Biochemist: The target is an N-acetyltransferase from Chloroflexota, possibly just one domain of it, and the site poses a mixed chemical problem. Greasy side chains on its strands and loops lie among polar amides and arginines, so a binder has to cover the former without stranding the latter. Our binder is a nanobody, numbered sequentially along the chain rather than by an antibody scheme.

The target sequence: MDSEQIEVKNNPEKNRFEVILGDQIAMVQYMIAGKNIVFTHTEVPPEFEGKGIAGKMARVALDFAKDEGYRVQALCPFIAAYVRRHPEYQTITWGY

The starting design: EVQLVESGGGLVQAGGSLRLSCVASGINANLNPAAWYRQPPGNERDWVATILNDRTYYADSVKGRFTVSRDNAKNTLYLQMNSLEPEDTATYYCWDLERDIWGQGTLVTVSS

Structure prediction before any mutation:
Amino acid sequence: MDSEQIEVKNNPEKNRFEVILGDQIAMVQYMIAGKNIVFTHTEVPPEFEGKGIAGKMARVALDFAKDEGYRVQALCPFIAAYVRRHPEYQTITWGY
Amino acid sequence: EVQLVESGGGLVQAGGSLRLSCVASGINANLNPAAWYRQPPGNERDWVATILNDRTYYADSVKGRFTVSRDNAKNTLYLQMNSLEPEDTATYYCWDLERDIWGQGTLVTVSS
């Protein structure tokens, strides 16, 4: 399955964006604090690596923050690095 | 109205230690979640550490050297900084994320 067919879902009851393929799950964990969304960690199973899944999760999570008007705190290294490489999200992220 | 006041900064030699405090005052002060950020001279604020409930999170550059903790009875957030390096030189700020309130900062200077 290629990354274009993979659906990233926001699970607000568990405060995470997730991709589930079979019995494996990749996720970006977050919390909401006032006007801020805080990305706390990312987990990607080794079986998902090299398929663009982590990058797609980052885009979906950051687009959600943009669309909802949240200011982003990128505490997990993956989201922080993604924002550093993608200037369009820097305007909504603390530290820029 | 809620106010955050940082203290404990100063001049320290490389390899040394400091403990920073952030005291929250005011009727709805809570410090959960709360964070430390730092602003090196001439640079933007960088994230240092966050405490949320009983979980703690750290920037890679400070992991293993810095410890964030909170004393709820005193409404105080702490940052214990060990093995300090010149690159840790910055003004350190306390942040109440829920209320979006920052302290005024405390300067830490690490000399070589």

Structural biologist: Every structure and outcome here reflects how a prediction model sees the interface, and none is a laboratory measurement. Each trial changes the best design so far, which we call the parent.

Biochemist: Trial 1 is L97V, in CDR3, where the backbone of Leu97 hydrogen-bonds to the target's Asn36. Is it likely to make the binder stickier?

Structural biologist: No, likely less sticky. The model finds no convincing placement for it. Valine has the same backbone groups, so I suspect its shorter, β-branched side chain fits poorly.

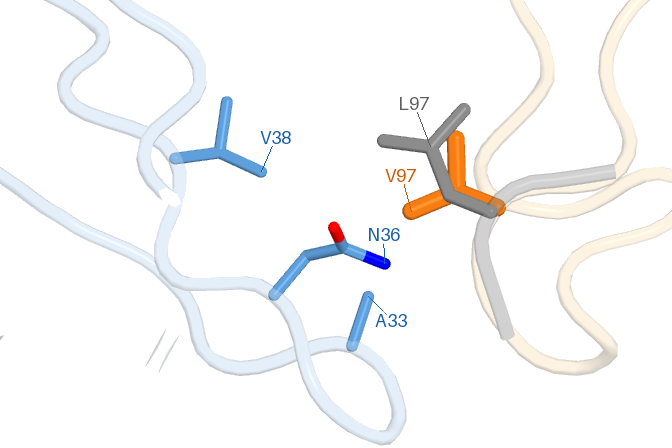
L97V laid onto the parent's pose, with the old side chain gray, the new one orange, and the target's Ala33, Asn36 and Val38 blue. These views use one predicted model apiece and draw its polar contacts as dashes; only those that persist from model to model count as bonds in the text.

Biochemist: Trial 2, L97R, puts a long, charged side chain at that same contact with the target's Asn36. Does it favour or disfavour binding?

Structural biologist: It disfavours predicted binding, and the pose is again uncertain. Arginine may bring charge where nothing compensates for it. Leu97 stays.

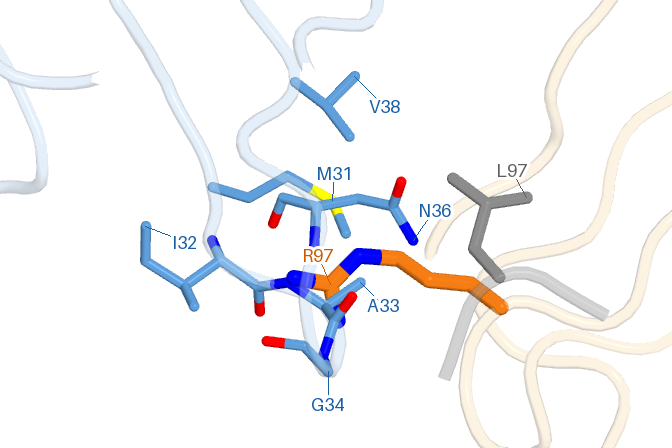
L97R laid onto the parent's pose, near the target's Met31, Ala33, Asn36 and Val38.

Biochemist: Trial 3 is R55K in CDR2, where Arg55 only grazes the target's His41. Where does it land relative to the parent?

Structural biologist: On par, by prediction. Lysine makes no lasting contact, and swapping one cation for another at the rim probably matters little. The parent keeps Arg55.

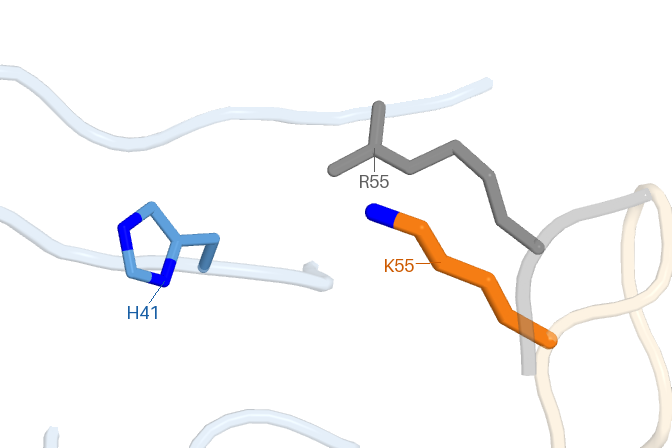
R55K beside the target's His41.

Biochemist: Trial 4 is Y57F, also in CDR2. Tyr57 rests against the target's Thr40. Help, hindrance or neither?

Structural biologist: A predicted help, and this becomes the parent. Phe57 keeps the target's Thr40 and adds its Leu75, while the binder's Tyr37 now meets the target's Trp94. Without its hydroxyl, the ring presumably settles more easily against nonpolar surface.

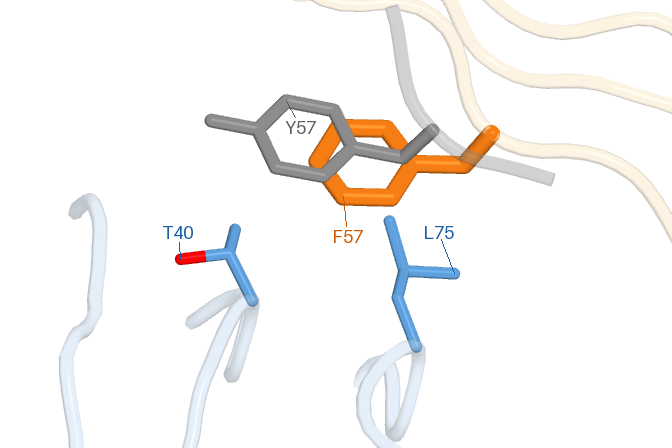
Y57F with the target's Thr40 and Leu75.

Biochemist: Trial 5 combines W95L and L97F in CDR3. Trp95 lies against the target's Asn36, Gln73 and Trp94, while Leu97 bonds to that asparagine and touches that glutamine. Any stickier?

Structural biologist: No, likely less sticky, with no dependable pose. Moving the aromatic bulk along the loop may spoil its fit, but I can't divide the blame between the changes.

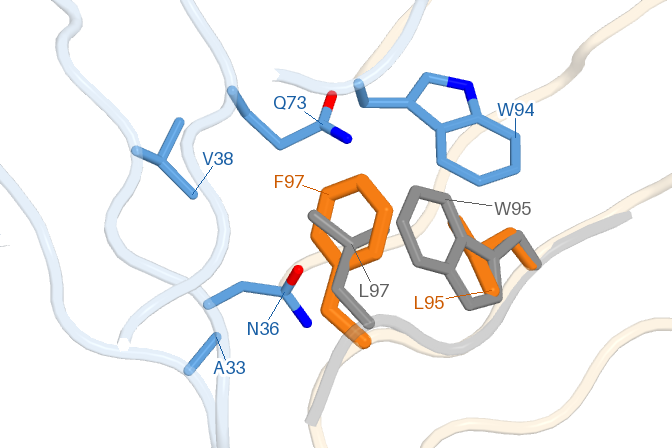
W95L and L97F laid onto the parent's pose, near the target's Asn36, Gln73 and Trp94.

Biochemist: Trial 6 is P33W in CDR1. The binder's Pro33 sits on the target's Met31 and Ala33. How does that bear on binding?

Structural biologist: It is predicted to disfavour it, and the docking is unresolved. In this parent, a large indole may lack room where the compact proline sits.

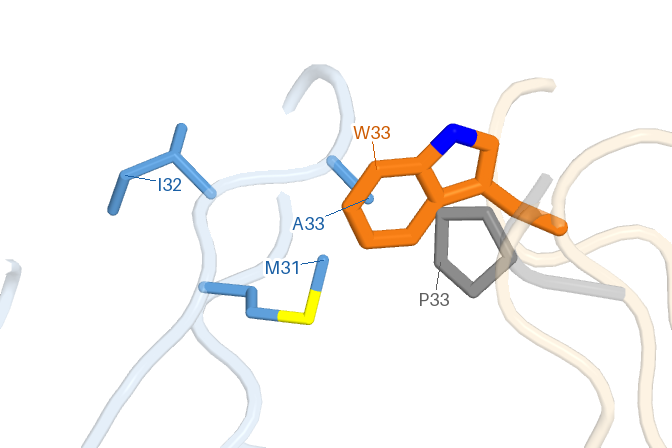
P33W by the target's Met31, Ile32 and Ala33.

Biochemist: Trial 7 is F57L, replacing the ring that covers the target's Thr40 and Leu75. Where does it land?

Structural biologist: Below the parent in predicted binding, without a reliable pose. Leucine is hydrophobic too, so I infer that this patch prefers a broad, flat ring.

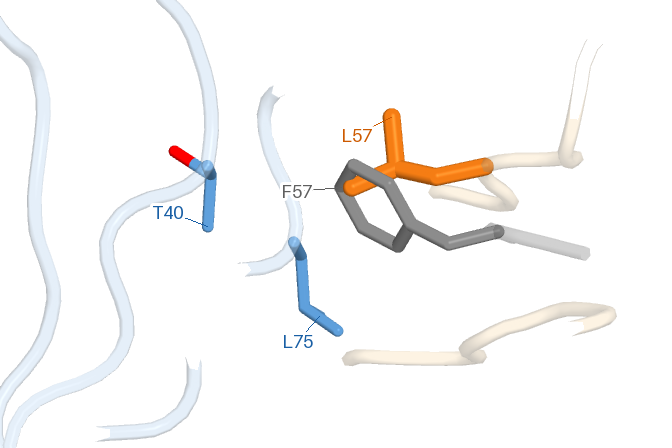
F57L with the target's Thr40 and Leu75.

Biochemist: Trial 8 pairs L97F with E98A. Leu97 engages the target's Asn36 and Gln73, and Glu98 leans on the target's Ala33. Your verdict?

Structural biologist: A large hindrance in the prediction, and the model can't settle on a pose. Added bulk at one position or lost reach at the next could be responsible.

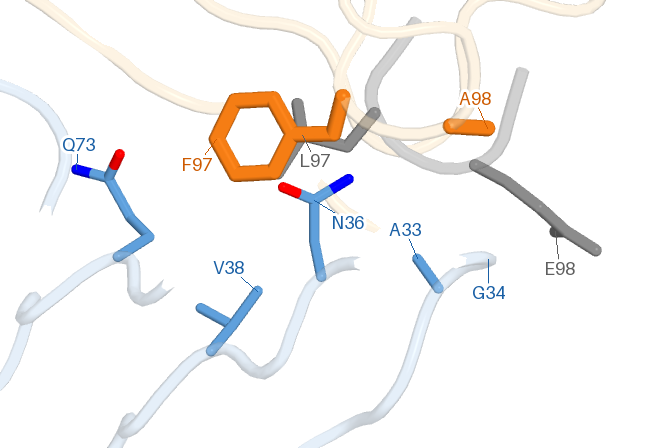
L97F and E98A near the target's Ala33, Gly34, Asn36 and Gln73.

Biochemist: Trial 9 is L97F alone, at the same contacts with the target's Asn36 and Gln73. Is it likely to be stickier?

Structural biologist: No, likely far less sticky, with no trustworthy placement. So this change is enough to explain the previous loss. With valine and arginine also losing, the position seems to need leucine's particular shape.

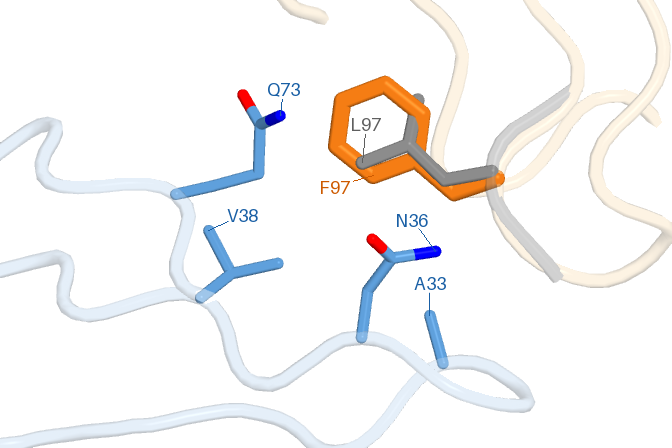
L97F laid onto the parent's pose, near the target's Ala33, Asn36, Val38 and Gln73.

Biochemist: Trial 10 combines N32Y in CDR1 with T50W in CDR2. Asn32 just brushes the target's Met31, and Thr50 touches its Leu75. Does the pair favour binding?

Structural biologist: It disfavours modelled binding, and no clear pose emerges. Both changes put large rings in place of small polar groups, so crowding is plausible, though neither is tested separately.

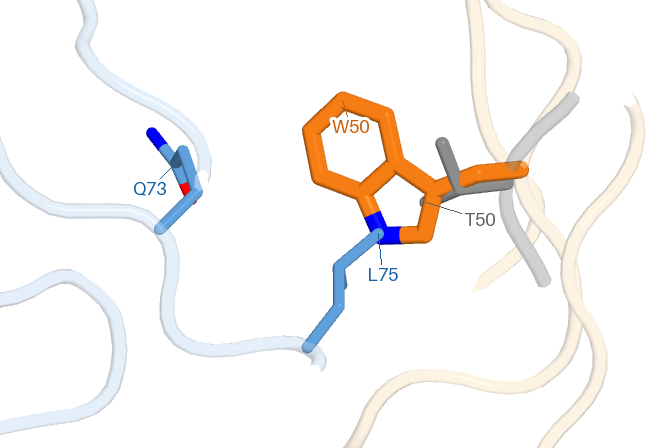
T50W near the target's Gln73 and Leu75.

Biochemist: Trial 11 is E98D, shortening the CDR3 acid that leans on the target's Ala33. Above or below the parent?

Structural biologist: Below it, by prediction. Yet Asp98 still touches the target's Ala33 and hydrogen-bonds to the backbone of its Gly34, so the contacts don't explain the loss. Glu98 stays.

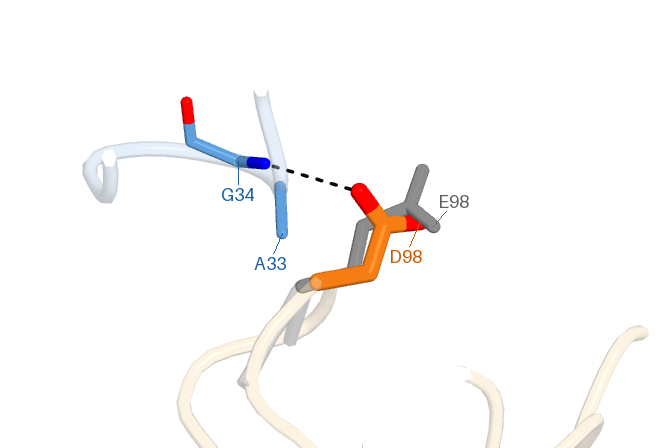
E98D with the target's Ala33 and Gly34.

Biochemist: Trial 12 combines P33W and W95L. The binder's Pro33 touches the target's Met31 and Ala33, and its Trp95 touches the target's Asn36, Gln73 and Trp94. Help, hindrance or neither?

Structural biologist: A predicted help, and both carry forward. The new Trp33 covers the target's Ala33 and Gly34, while Leu95 keeps only the target's Trp94. The binder's Thr50 gains a hydrogen bond to the target's Gln73, its Tyr37 reaches the target's Gly95, and its Arg55 reaches the target's Met31, although Glu98 loses its contact.

P33W alone loses on this same parent, so its effect depends on context. Perhaps shrinking the binder's residue 95 makes room for a tryptophan on CDR1. W95L is never tried alone, so the credit goes to the pair.

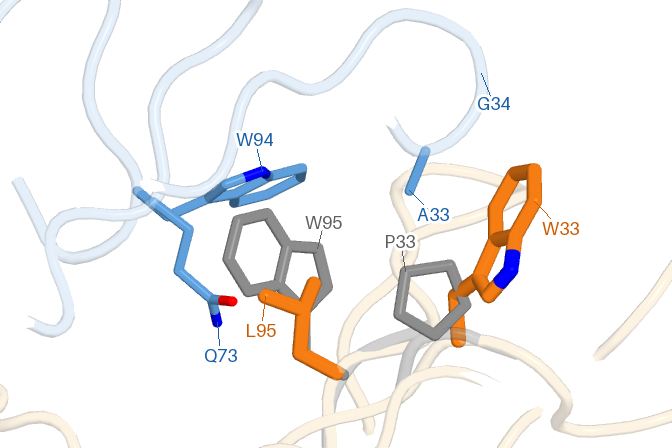
P33W and W95L, with the old binder laid onto the new pose, near the target's Ala33, Gly34, Gln73 and Trp94.

Biochemist: Trial 13 is A34V in CDR1. The binder's Ala34 has no persistent contact with the target. Is the variant likely to be stickier?

Structural biologist: Yes, likely much stickier, and it is the new parent. Val34 makes no steady contact either, but the framework's Asp46 gains a salt bridge to the target's Arg84, and the binder's Trp102 meets the target's Gly95. The effect looks indirect: valine may fill out the nanobody's own packing and steady its binding face.

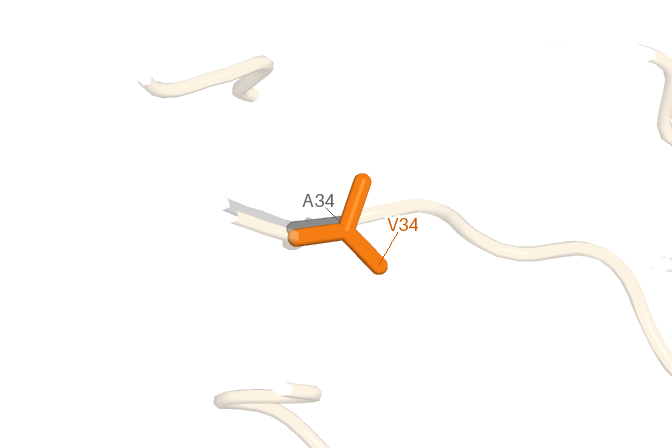
A34V, with no target residue close enough to be drawn.

Biochemist: Trial 14 tries L97F on this parent, where Leu97 keeps its backbone bond to the target's Asn36 and nestles against that residue, Gln73 and Trp94. Favourable or unfavourable?

Structural biologist: Strongly unfavourable for predicted binding, with no credible pose. Leucine is closely surrounded here, and a rigid ring probably can't fit while the backbone bond holds.

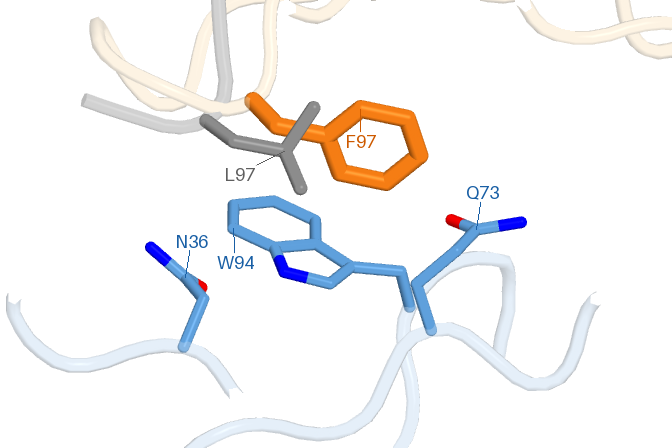
L97F with the target's Asn36, Gln73 and Trp94.

Biochemist: Trial 15 is L52F in CDR2. Leu52 rests on the target's Met31 and Val38. Where does it land?

Structural biologist: Far below the parent in the prediction, and the placement is uncertain. Those strand residues seem to suit an aliphatic partner, with little room for a ring.

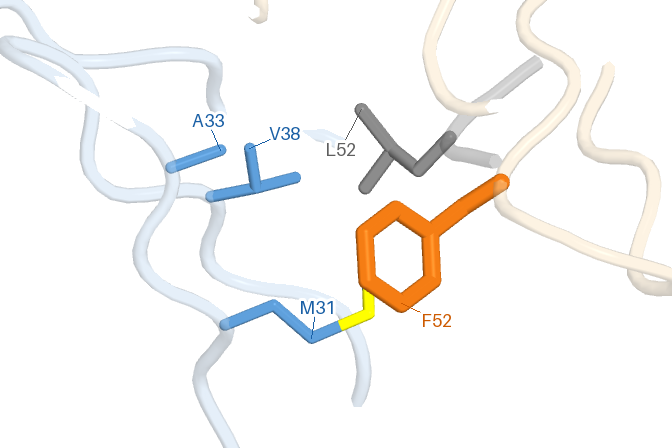
L52F near the target's Met31, Ala33 and Val38.

Biochemist: Trial 16 combines W33Y and F57V. The binder's Trp33 covers the target's Ala33 and Gly34, and Phe57 spans the target's Met31, Thr40 and Leu75. Your verdict?

Structural biologist: A large predicted hindrance, with no firm pose. Both changes shrink a packing surface. The earlier loss with F57L makes the valine suspect, but the tyrosine may contribute.

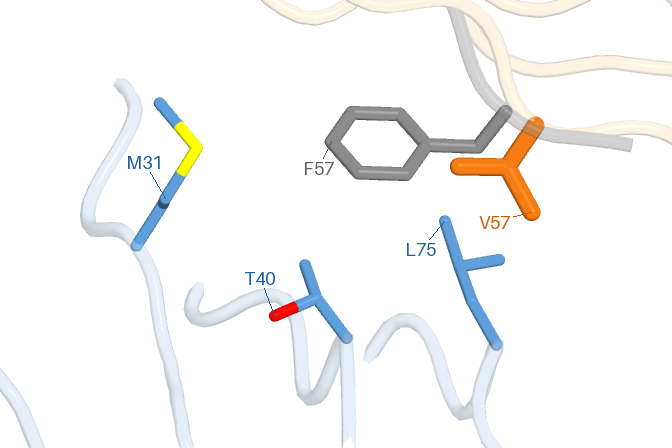
F57V near the target's Met31, Thr40 and Leu75.

Biochemist: Trial 17 is L95I with L97F. Both leucines touch the target's Trp94, and Leu97 also holds the target's Asn36 and Gln73. Likely stickier?

Structural biologist: No, likely far less sticky, and the model can't place it securely. L97F alone already does that, so we learn little about isoleucine.

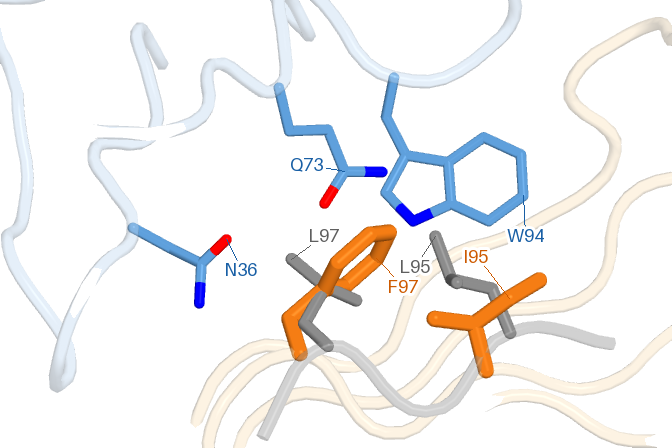
L95I and L97F with the target's Asn36, Gln73 and Trp94.

Biochemist: Trial 18 is L95E, putting an acid where Leu95 meets the target's Trp94. Does it favour or disfavour binding?

Structural biologist: It heavily disfavours computed binding, leaving the pose in doubt. The target's Arg71 is nearby, but stripping water from a carboxylate beside an indole probably costs more than any charge pairing returns.

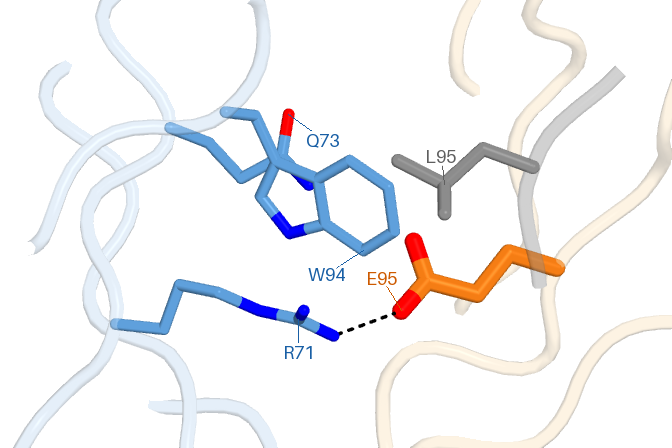
L95E near the target's Arg71, Gln73 and Trp94.

Biochemist: Trial 19 combines W33A and L95W. The binder's Trp33 lies over the target's Ala33 and Gly34, and Leu95 against the target's Trp94. Where does it land?

Structural biologist: Far below the parent, by prediction, and the pose shifts. The binder's new alanine hardly reaches the target's Ala33, which the binder's Leu97 and Glu98 now touch. Trp95 regains the target's Asn36 and Gln73 and keeps its Trp94. But the binder's Tyr37 loses the target's Trp94 and Gly95, and the Asp46 salt bridge goes. I infer that the placement of bulk on these loops sets how the framework meets the target.

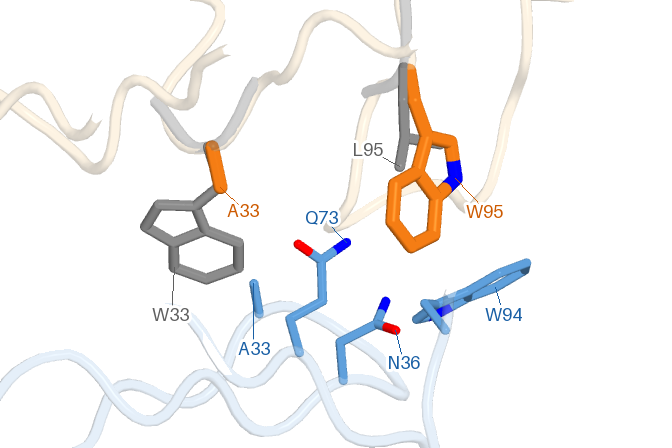
W33A and L95W, with the old binder laid onto the new pose, near the target's Ala33, Asn36, Gln73 and Trp94.

Biochemist: Which design comes out best overall?

Structural biologist: The one from trial 13, carrying P33W, A34V, Y57F and W95L. Its predicted binding is far better than the starting design's, and the model is confident of its interface.

Its sequence: EVQLVESGGGLVQAGGSLRLSCVASGINANLNWVAWYRQPPGNERDWVATILNDRTFYADSVKGRFTVSRDNAKNTLYLQMNSLEPEDTATYYCLDLERDIWGQGTLVTVSS

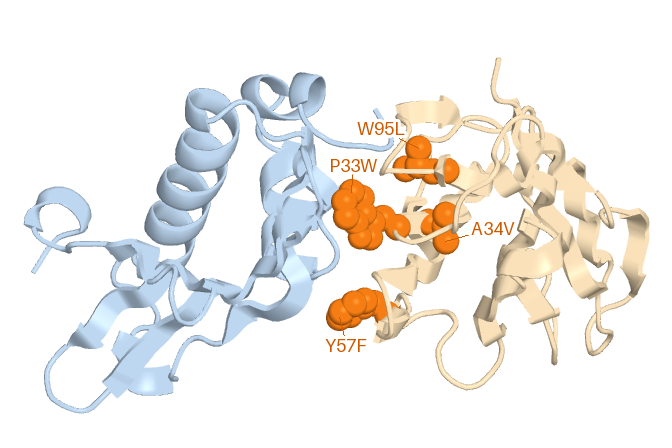
The whole final complex, with the target pale blue, the binder pale orange, and the side chains that differ from the start as orange spheres.

Biochemist: So what does this target want from a binder?

Structural biologist: The predictions favour closely fitted hydrophobic side chains. On the binder, that means Phe57 over the target's Met31, Thr40 and Leu75, Leu52 on the target's Met31 and Val38, and Leu97 with its backbone bonded to the target's Asn36. They favour the binder's Trp33 together with Leu95, and Val34 as apparent support from behind.

The model also places the binder's Tyr37 and Trp102 against the target's Trp94 and Gly95, and its Trp47 on the target's Leu75. Polar groups find partners: the binder's Tyr37 and Thr50 hydrogen-bond to the target's Gln73, while its Asp46 and Asp100 pair with the target's Arg84 and Arg71, respectively. Those positions are not tested singly, so their importance is less certain.

On the binder, the predictions argue against phenylalanine at 52 or 97, valine or arginine at 97, an aliphatic residue at 57, an acid at 95, a shorter acid at 98, and tryptophan at both 33 and 95 at once.